User: The target is a DUF4352 domain-containing protein from Paenibacillus.

Target sequence: MDAAGETVKEEPSKEAATEPAKEEPKEVSNKPGEKFTLGDWEVVLDSFEFDQKVSADMFSSSADEGNKFLILNYTVTNNGKEAKDFTSIIGGVSMKAIFKEEYEYNYTVTMIDGDLGTGSIKPLATKSGFVVIEVPDSVADSKESLVVKLEDKDKAQITLR

Starting minibinder: QPYEYEFKLYIVIDKKDNDDIDNIESIILYEIRSLREYLIELAKTKELREYYRINFKIKIYFN

This is the structural model for those sequences.
Amino acid sequence: MDAAGETVKEEPSKEAATEPAKEEPKEVSNKPGEKFTLGDWEVVLDSFEFDQKVSADMFSSSADEGNKFLILNYTVTNNGKEAKDFTSIIGGVSMKAIFKEEYEYNYTVTMIDGDLGTGSIKPLATKSGFVVIEVPDSVADSKESLVVKLEDKDKAQITLR
Amino acid sequence: QPYEYEFKLYIVIDKKDNDDIDNIESIILYEIRSLREYLIELAKTKELREYYRINFKIKIYFN
């Protein structure tokens, strides 16, 4: 009975009226085109494709031989109170492609114009751009499952196929 | 067909001290943007922007 863990630590400040502790992660699988929330973000994966490279103006970035980029085209809104990065070189949301529920691939920042990792997003601002995840050709060309998992304070995922 | 130059940039980050991670990211972003601006200006000066393509490979490693 008495859980009421009273006075455990020294007053963090003011008592939050309700603190239902850590709540359910958002494990619902979304589809391309569906808006979902991730922490303070509102996220839509508008489309995805596989290609050897991404390009803008005179600059490009290519996947290594034997690989392709999974290109994730997003529209995201920062509903937080501070400017922050959706993706970035060091920080940003955690984002991985999971192939066959076994193999994980991380995103990279290409520094090509349109890559969401090249700048922060102001509070209440919306930005469209891309994120790339380099995968082997065998993963890109397969019909087996591929899911993008995101984490930033809570969890979300997108089923690609 | 344009000339394509490839720049491979390997960034190794020592995670033993993460107190300055935001500063490290800012430095990296500044350096990469400076490089891009330099390359753009060089291409304009040589009037070769239509003949040059710059392929970047950026890989980040945490120790």

Expert: All structures and outcomes here are computed predictions, and none has been tested experimentally.

User: What does N55F+K57R do in the binder's second strand?

Expert: It is predicted to destabilize the complex. Neither design has a reliable placement on the target, so contacts cannot explain why. The start remains the baseline.

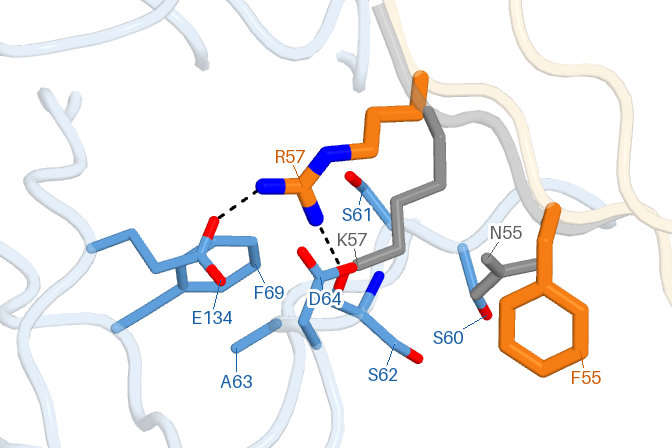
N55F+K57R near target S60, S62 and D64, with old side chains gray, new ones orange and target residues blue. Only one of the repeated predictions is pictured each time, with dashes for its possible hydrogen bonds; only those that persist from model to model count as bonds in the text.

User: And E25N in the helix, with F56L in the second strand?

Expert: This mutant is predicted to stabilize the complex and becomes the baseline. A credible pose emerges, with N25 hydrogen-bonding to target S88 and the backbone of I89 and I90. Binder L56 rests against target F59 and pairs its backbone with S60, as at a sheet edge. Neither replacement can be credited alone.

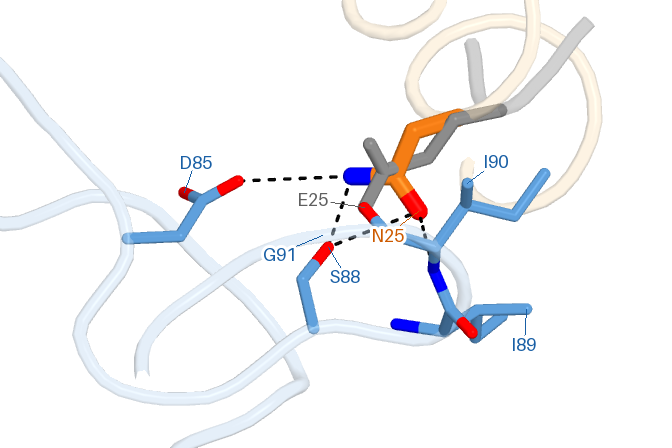
E25N beside target S88, I89 and I90.

User: How does L39I+R53K fare?

Expert: Predicted stability is about the same, so the baseline stays. In the helix, I39 keeps leucine's contact with target F59 and adds M58. On the strand, K53 only grazes target M58, where arginine sat closely, and binder E4 loses its hydrogen bond to target S60. Gains and losses may cancel.

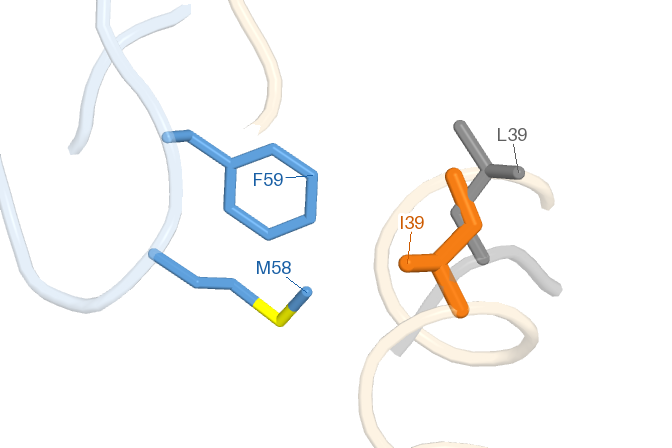
L39I beside target M58 and F59.

User: What about A43Q in the helix?

Expert: It makes no real difference to predicted stability and is dropped. Glutamine touches target M58 just as alanine does, suggesting room for a longer side chain but no reward.

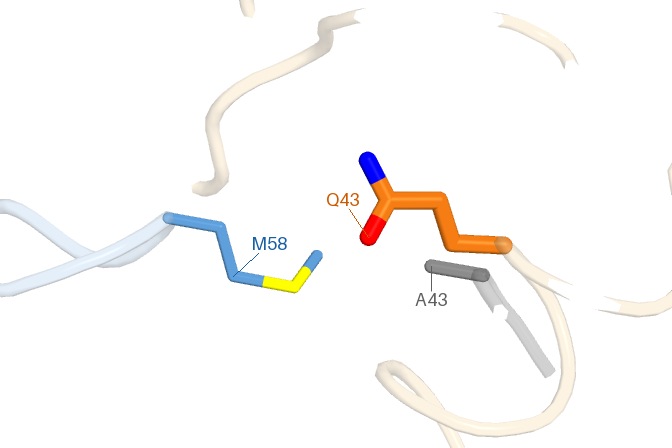
A43Q beside target M58.

User: And R36K, also in the helix?

Expert: The replacement is predicted to stabilize the complex and joins the baseline. Like arginine, lysine lies against target F59, hydrogen-bonds to the M111 backbone and forms a salt bridge with D113. Both offer a greasy stem and a positive tip, and the contacts do not reveal why lysine does better.

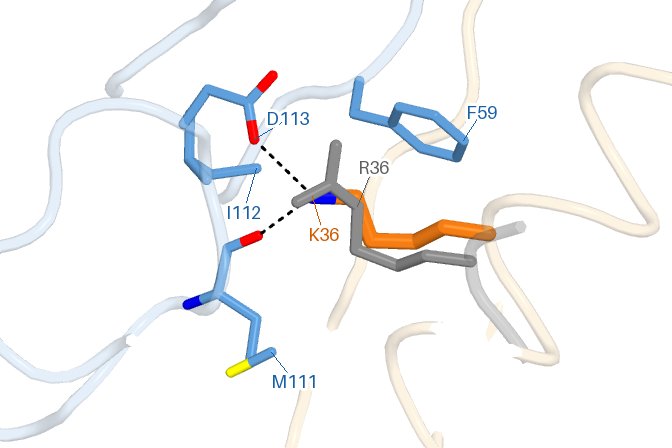
R36K among target F59, M111 and D113.

User: What happens with R53I+F62Y in the second strand?

Expert: The pair is predicted to destabilize the complex, and the baseline stands. I53 still meets target M58, but Y62 only brushes target I90, which phenylalanine leans on. Binder E4 also loses its bond to target S60.

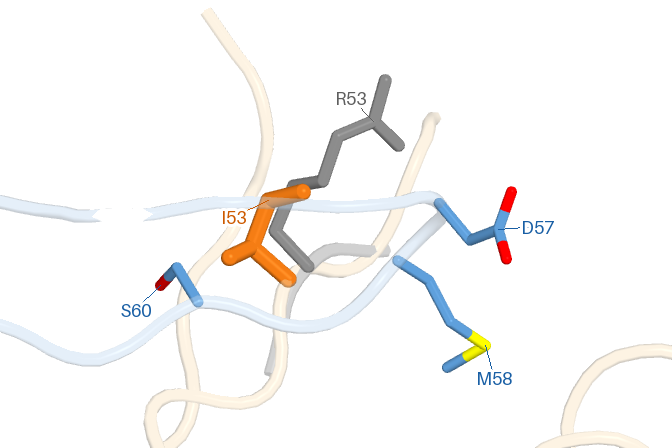
R53I near target D57, M58 and S60.

User: And R53I alone?

Expert: This too is predicted to destabilize the complex and is rejected. Contact with target M58 persists. Since the mutant with lysine here holds level, positive charge may matter, perhaps because target D57 is nearby.

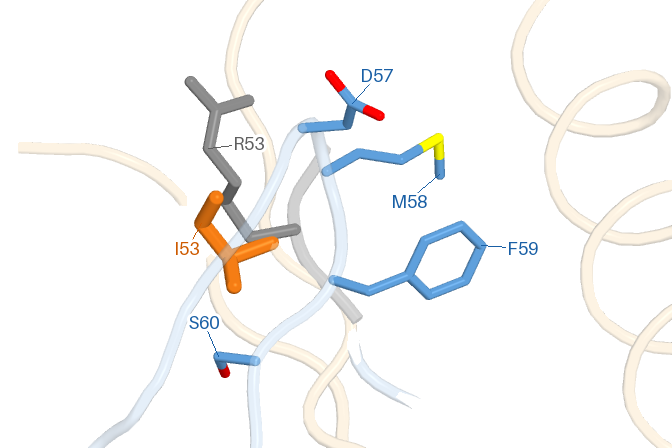
R53I near target D57, M58 and F59.

User: What does L56V do?

Expert: Predicted stability hardly moves, so leucine stays. Valine preserves the backbone bonds to target S60 and S61 while trading F59 for M111. Binder L35 and K36 also pick up target M111 as L29 lets go, so the hydrophobic contacts seem merely redistributed.

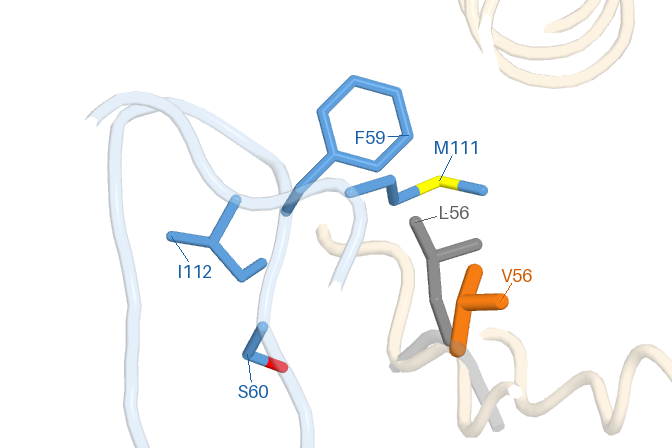
L56V near target F59, S60 and M111.

User: How about I32L in the helix, with R49N in a loop?

Expert: Together they are predicted to stabilize the complex, and both are carried forward. Residue 32 nestles against target M111 either way, and residue 49 makes no lasting target contact. Binder N25 even loses its bond to target S88. Leucine's greater liking for helices could help, but the contacts leave the gain unexplained.

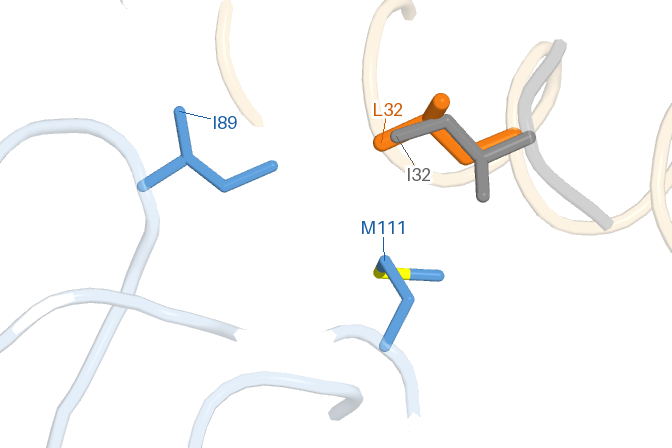
I32L beside target I89 and M111.

User: What comes of R53I+I54L?

Expert: It is predicted to destabilize the complex severely and is discarded. I53 only skims the target, losing arginine's hold on M58, and binder E4 loses its bond to target S60. L54 retains isoleucine's backbone pairing and contacts with target M58 and F59, so the size of the drop is hard to explain.

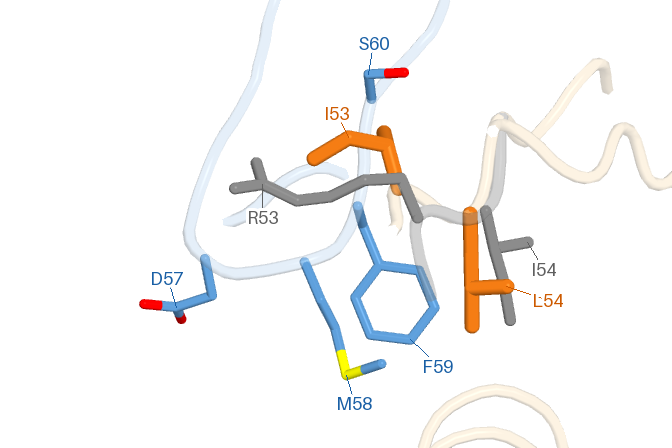
R53I+I54L along target D57, M58, F59 and S60.

User: And I40F+Y52F?

Expert: The complex is predicted to be about as stable as before, leaving the baseline in place. From the helix, F40 adds target M58 to isoleucine's F59 contact, without evident benefit. Either ring at strand position 52 just brushes target M58.

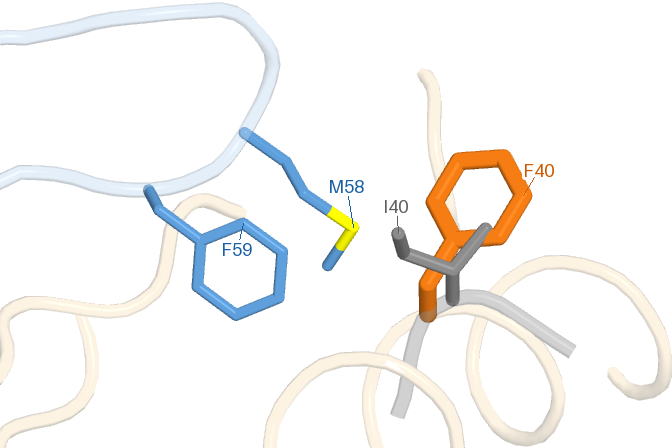
I40F beside target M58 and F59.

User: What about I54L+N55D?

Expert: The prediction is a destabilized complex, so neither is kept. The pose shifts, and L54 leaves target M58 for M111 while retaining F59. D55 bonds to target S61 and the S62 backbone, whereas asparagine bonds to S60 and S62. Binder E4 loses its salt bridge with target K53. Disturbed strand pairing may be the cost.

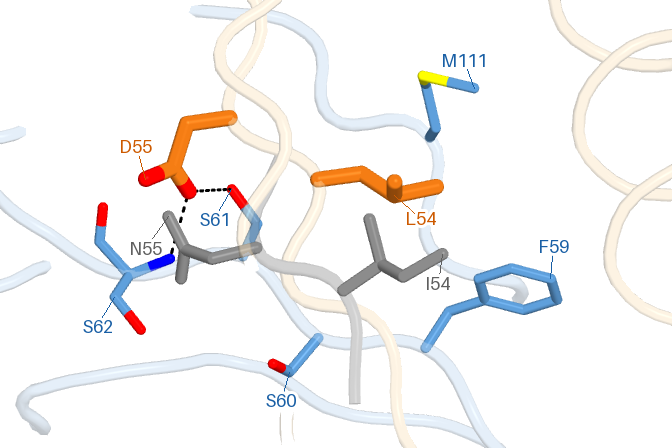
I54L+N55D near target F59, S60, S61 and M111, with the old binder laid onto the new pose.

User: How does A43S+N55Y do?

Expert: This mutant is predicted to destabilize the complex and is set aside. S43 still touches target M58. Y55 lies against target S60 and S62 without asparagine's hydrogen bonds, and binder E4 loses its links to target K53 and S60. These serines probably suit a small amide better.

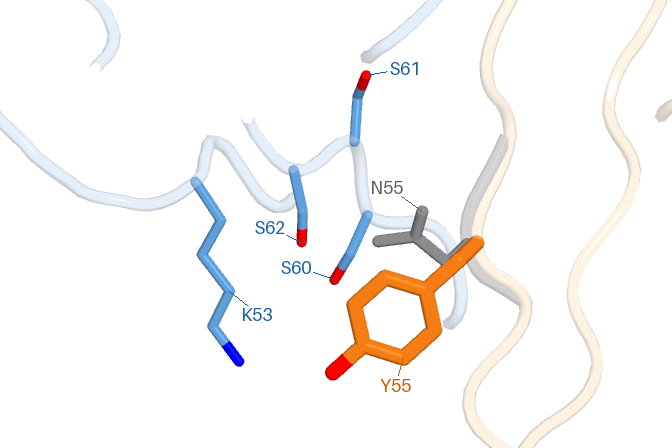
N55Y near target K53, S60 and S62.

User: And R33L+K57Q?

Expert: No clear change in stability is predicted, and the baseline holds. In the helix, L33 exchanges a hydrogen bond to the target T118 backbone for contact with M111. On the strand, Q57 gives up lysine's salt bridge with target D64. Those polar links may be dispensable, or offset by the new hydrophobic contact.

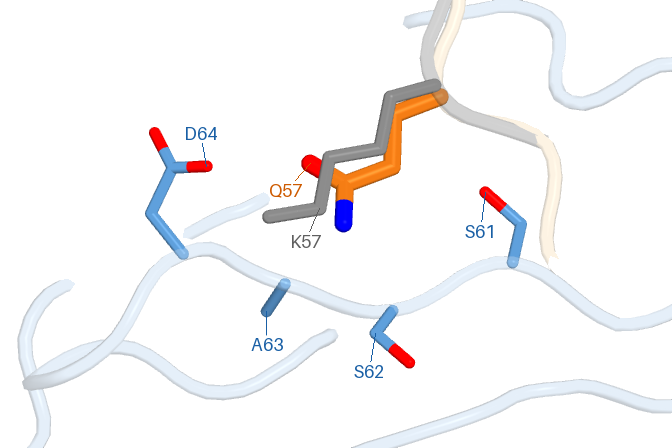
K57Q near target S61, S62 and D64.

User: What of R33K+I40F?

Expert: Predicted stability again stays level, and neither is adopted. K33 keeps arginine's bond to the target T118 backbone and settles against that residue, while F40 again adds target M58. The extra contacts bring no apparent advantage.

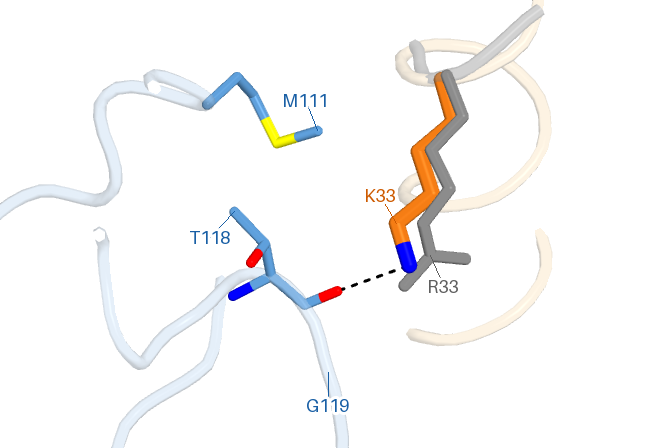
R33K beside target M111, T118 and G119.

User: What does F62Y do by itself?

Expert: It leaves predicted stability essentially unchanged, so phenylalanine remains. In this baseline F62 has no persistent target contact, and tyrosine only grazes target I89 and I90. The position seems peripheral enough to tolerate a hydroxyl.

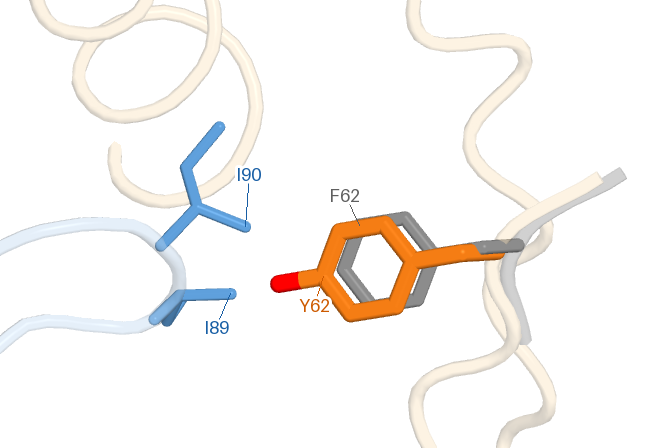
F62Y near target I89 and I90.

User: And Y52V+I54Y?

Expert: These replacements are predicted to stabilize the complex and form the new baseline. Residue 52 still only skims target M58. Y54 keeps the backbone bonds to target M58 and S60, and its ring may cover M58 and F59 better than isoleucine does. Binder K57 gains a salt bridge with target E134 and a bond to the S62 backbone. The credit cannot be split between the replacements.

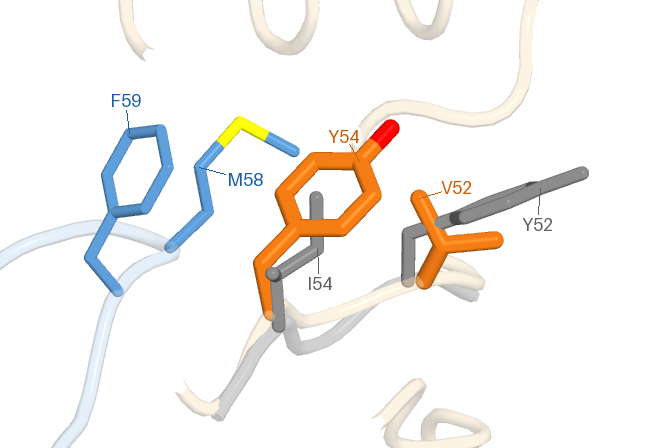
Y52V+I54Y beside target M58 and F59.

User: What happens with Y54L?

Expert: A large destabilization of the complex is predicted, so tyrosine stays. Leucine keeps the backbone bonds and touches target M58 and F59, though binder K57 loses its bridge to target E134. Every mutant with L54 fares worse, perhaps because leucine favors strands less than isoleucine or tyrosine does.

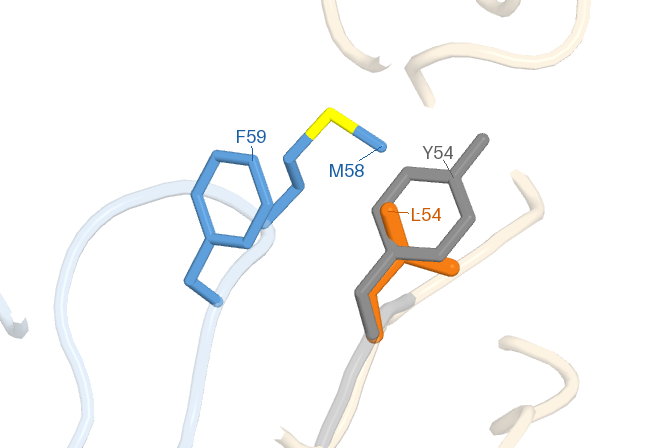
Y54L beside target M58 and F59.

User: Which design is best overall?

Expert: The one carrying E25N+I32L+R36K+R49N+Y52V+I54Y+F56L. Its modelled interface is confident, and it is predicted to form a far more stable complex than the start.

Final sequence: QPYEYEFKLYIVIDKKDNDDIDNINSIILYELRSLKEYLIELAKTKELNEYVRYNLKIKIYFN

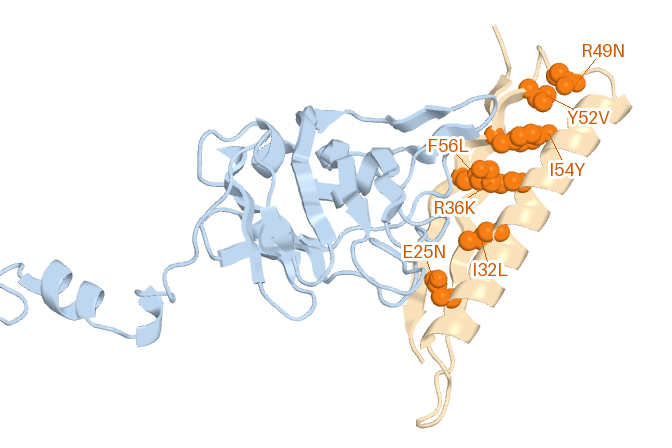
The final complex, with the target pale blue, the binder pale orange and side chains that differ from the start as orange spheres.

User: What does this target want from a binder?

Expert: The predictions favor a strand that pairs with target residues 58 to 62, beside a helix covering the hydrophobic patch. On the strand, they prefer tyrosine at 54 over target M58 and F59, leucine or valine at 56, asparagine at 55 for the target's serines, and a positive side chain at 53.

On the helix, they favor lysine at 36 reaching target D113, hydrophobic residues at 32, 39 and 40 against target M111 and F59, and a hydrogen-bond partner such as N25 for the backbone of target I89 and I90. Binder positions 33, 43 and 62 appear tolerant.

The predictions argue against isoleucine at 53 and leucine at 54. Aromatic residues or aspartate at 55 also look unfavorable, though they appear only alongside other replacements.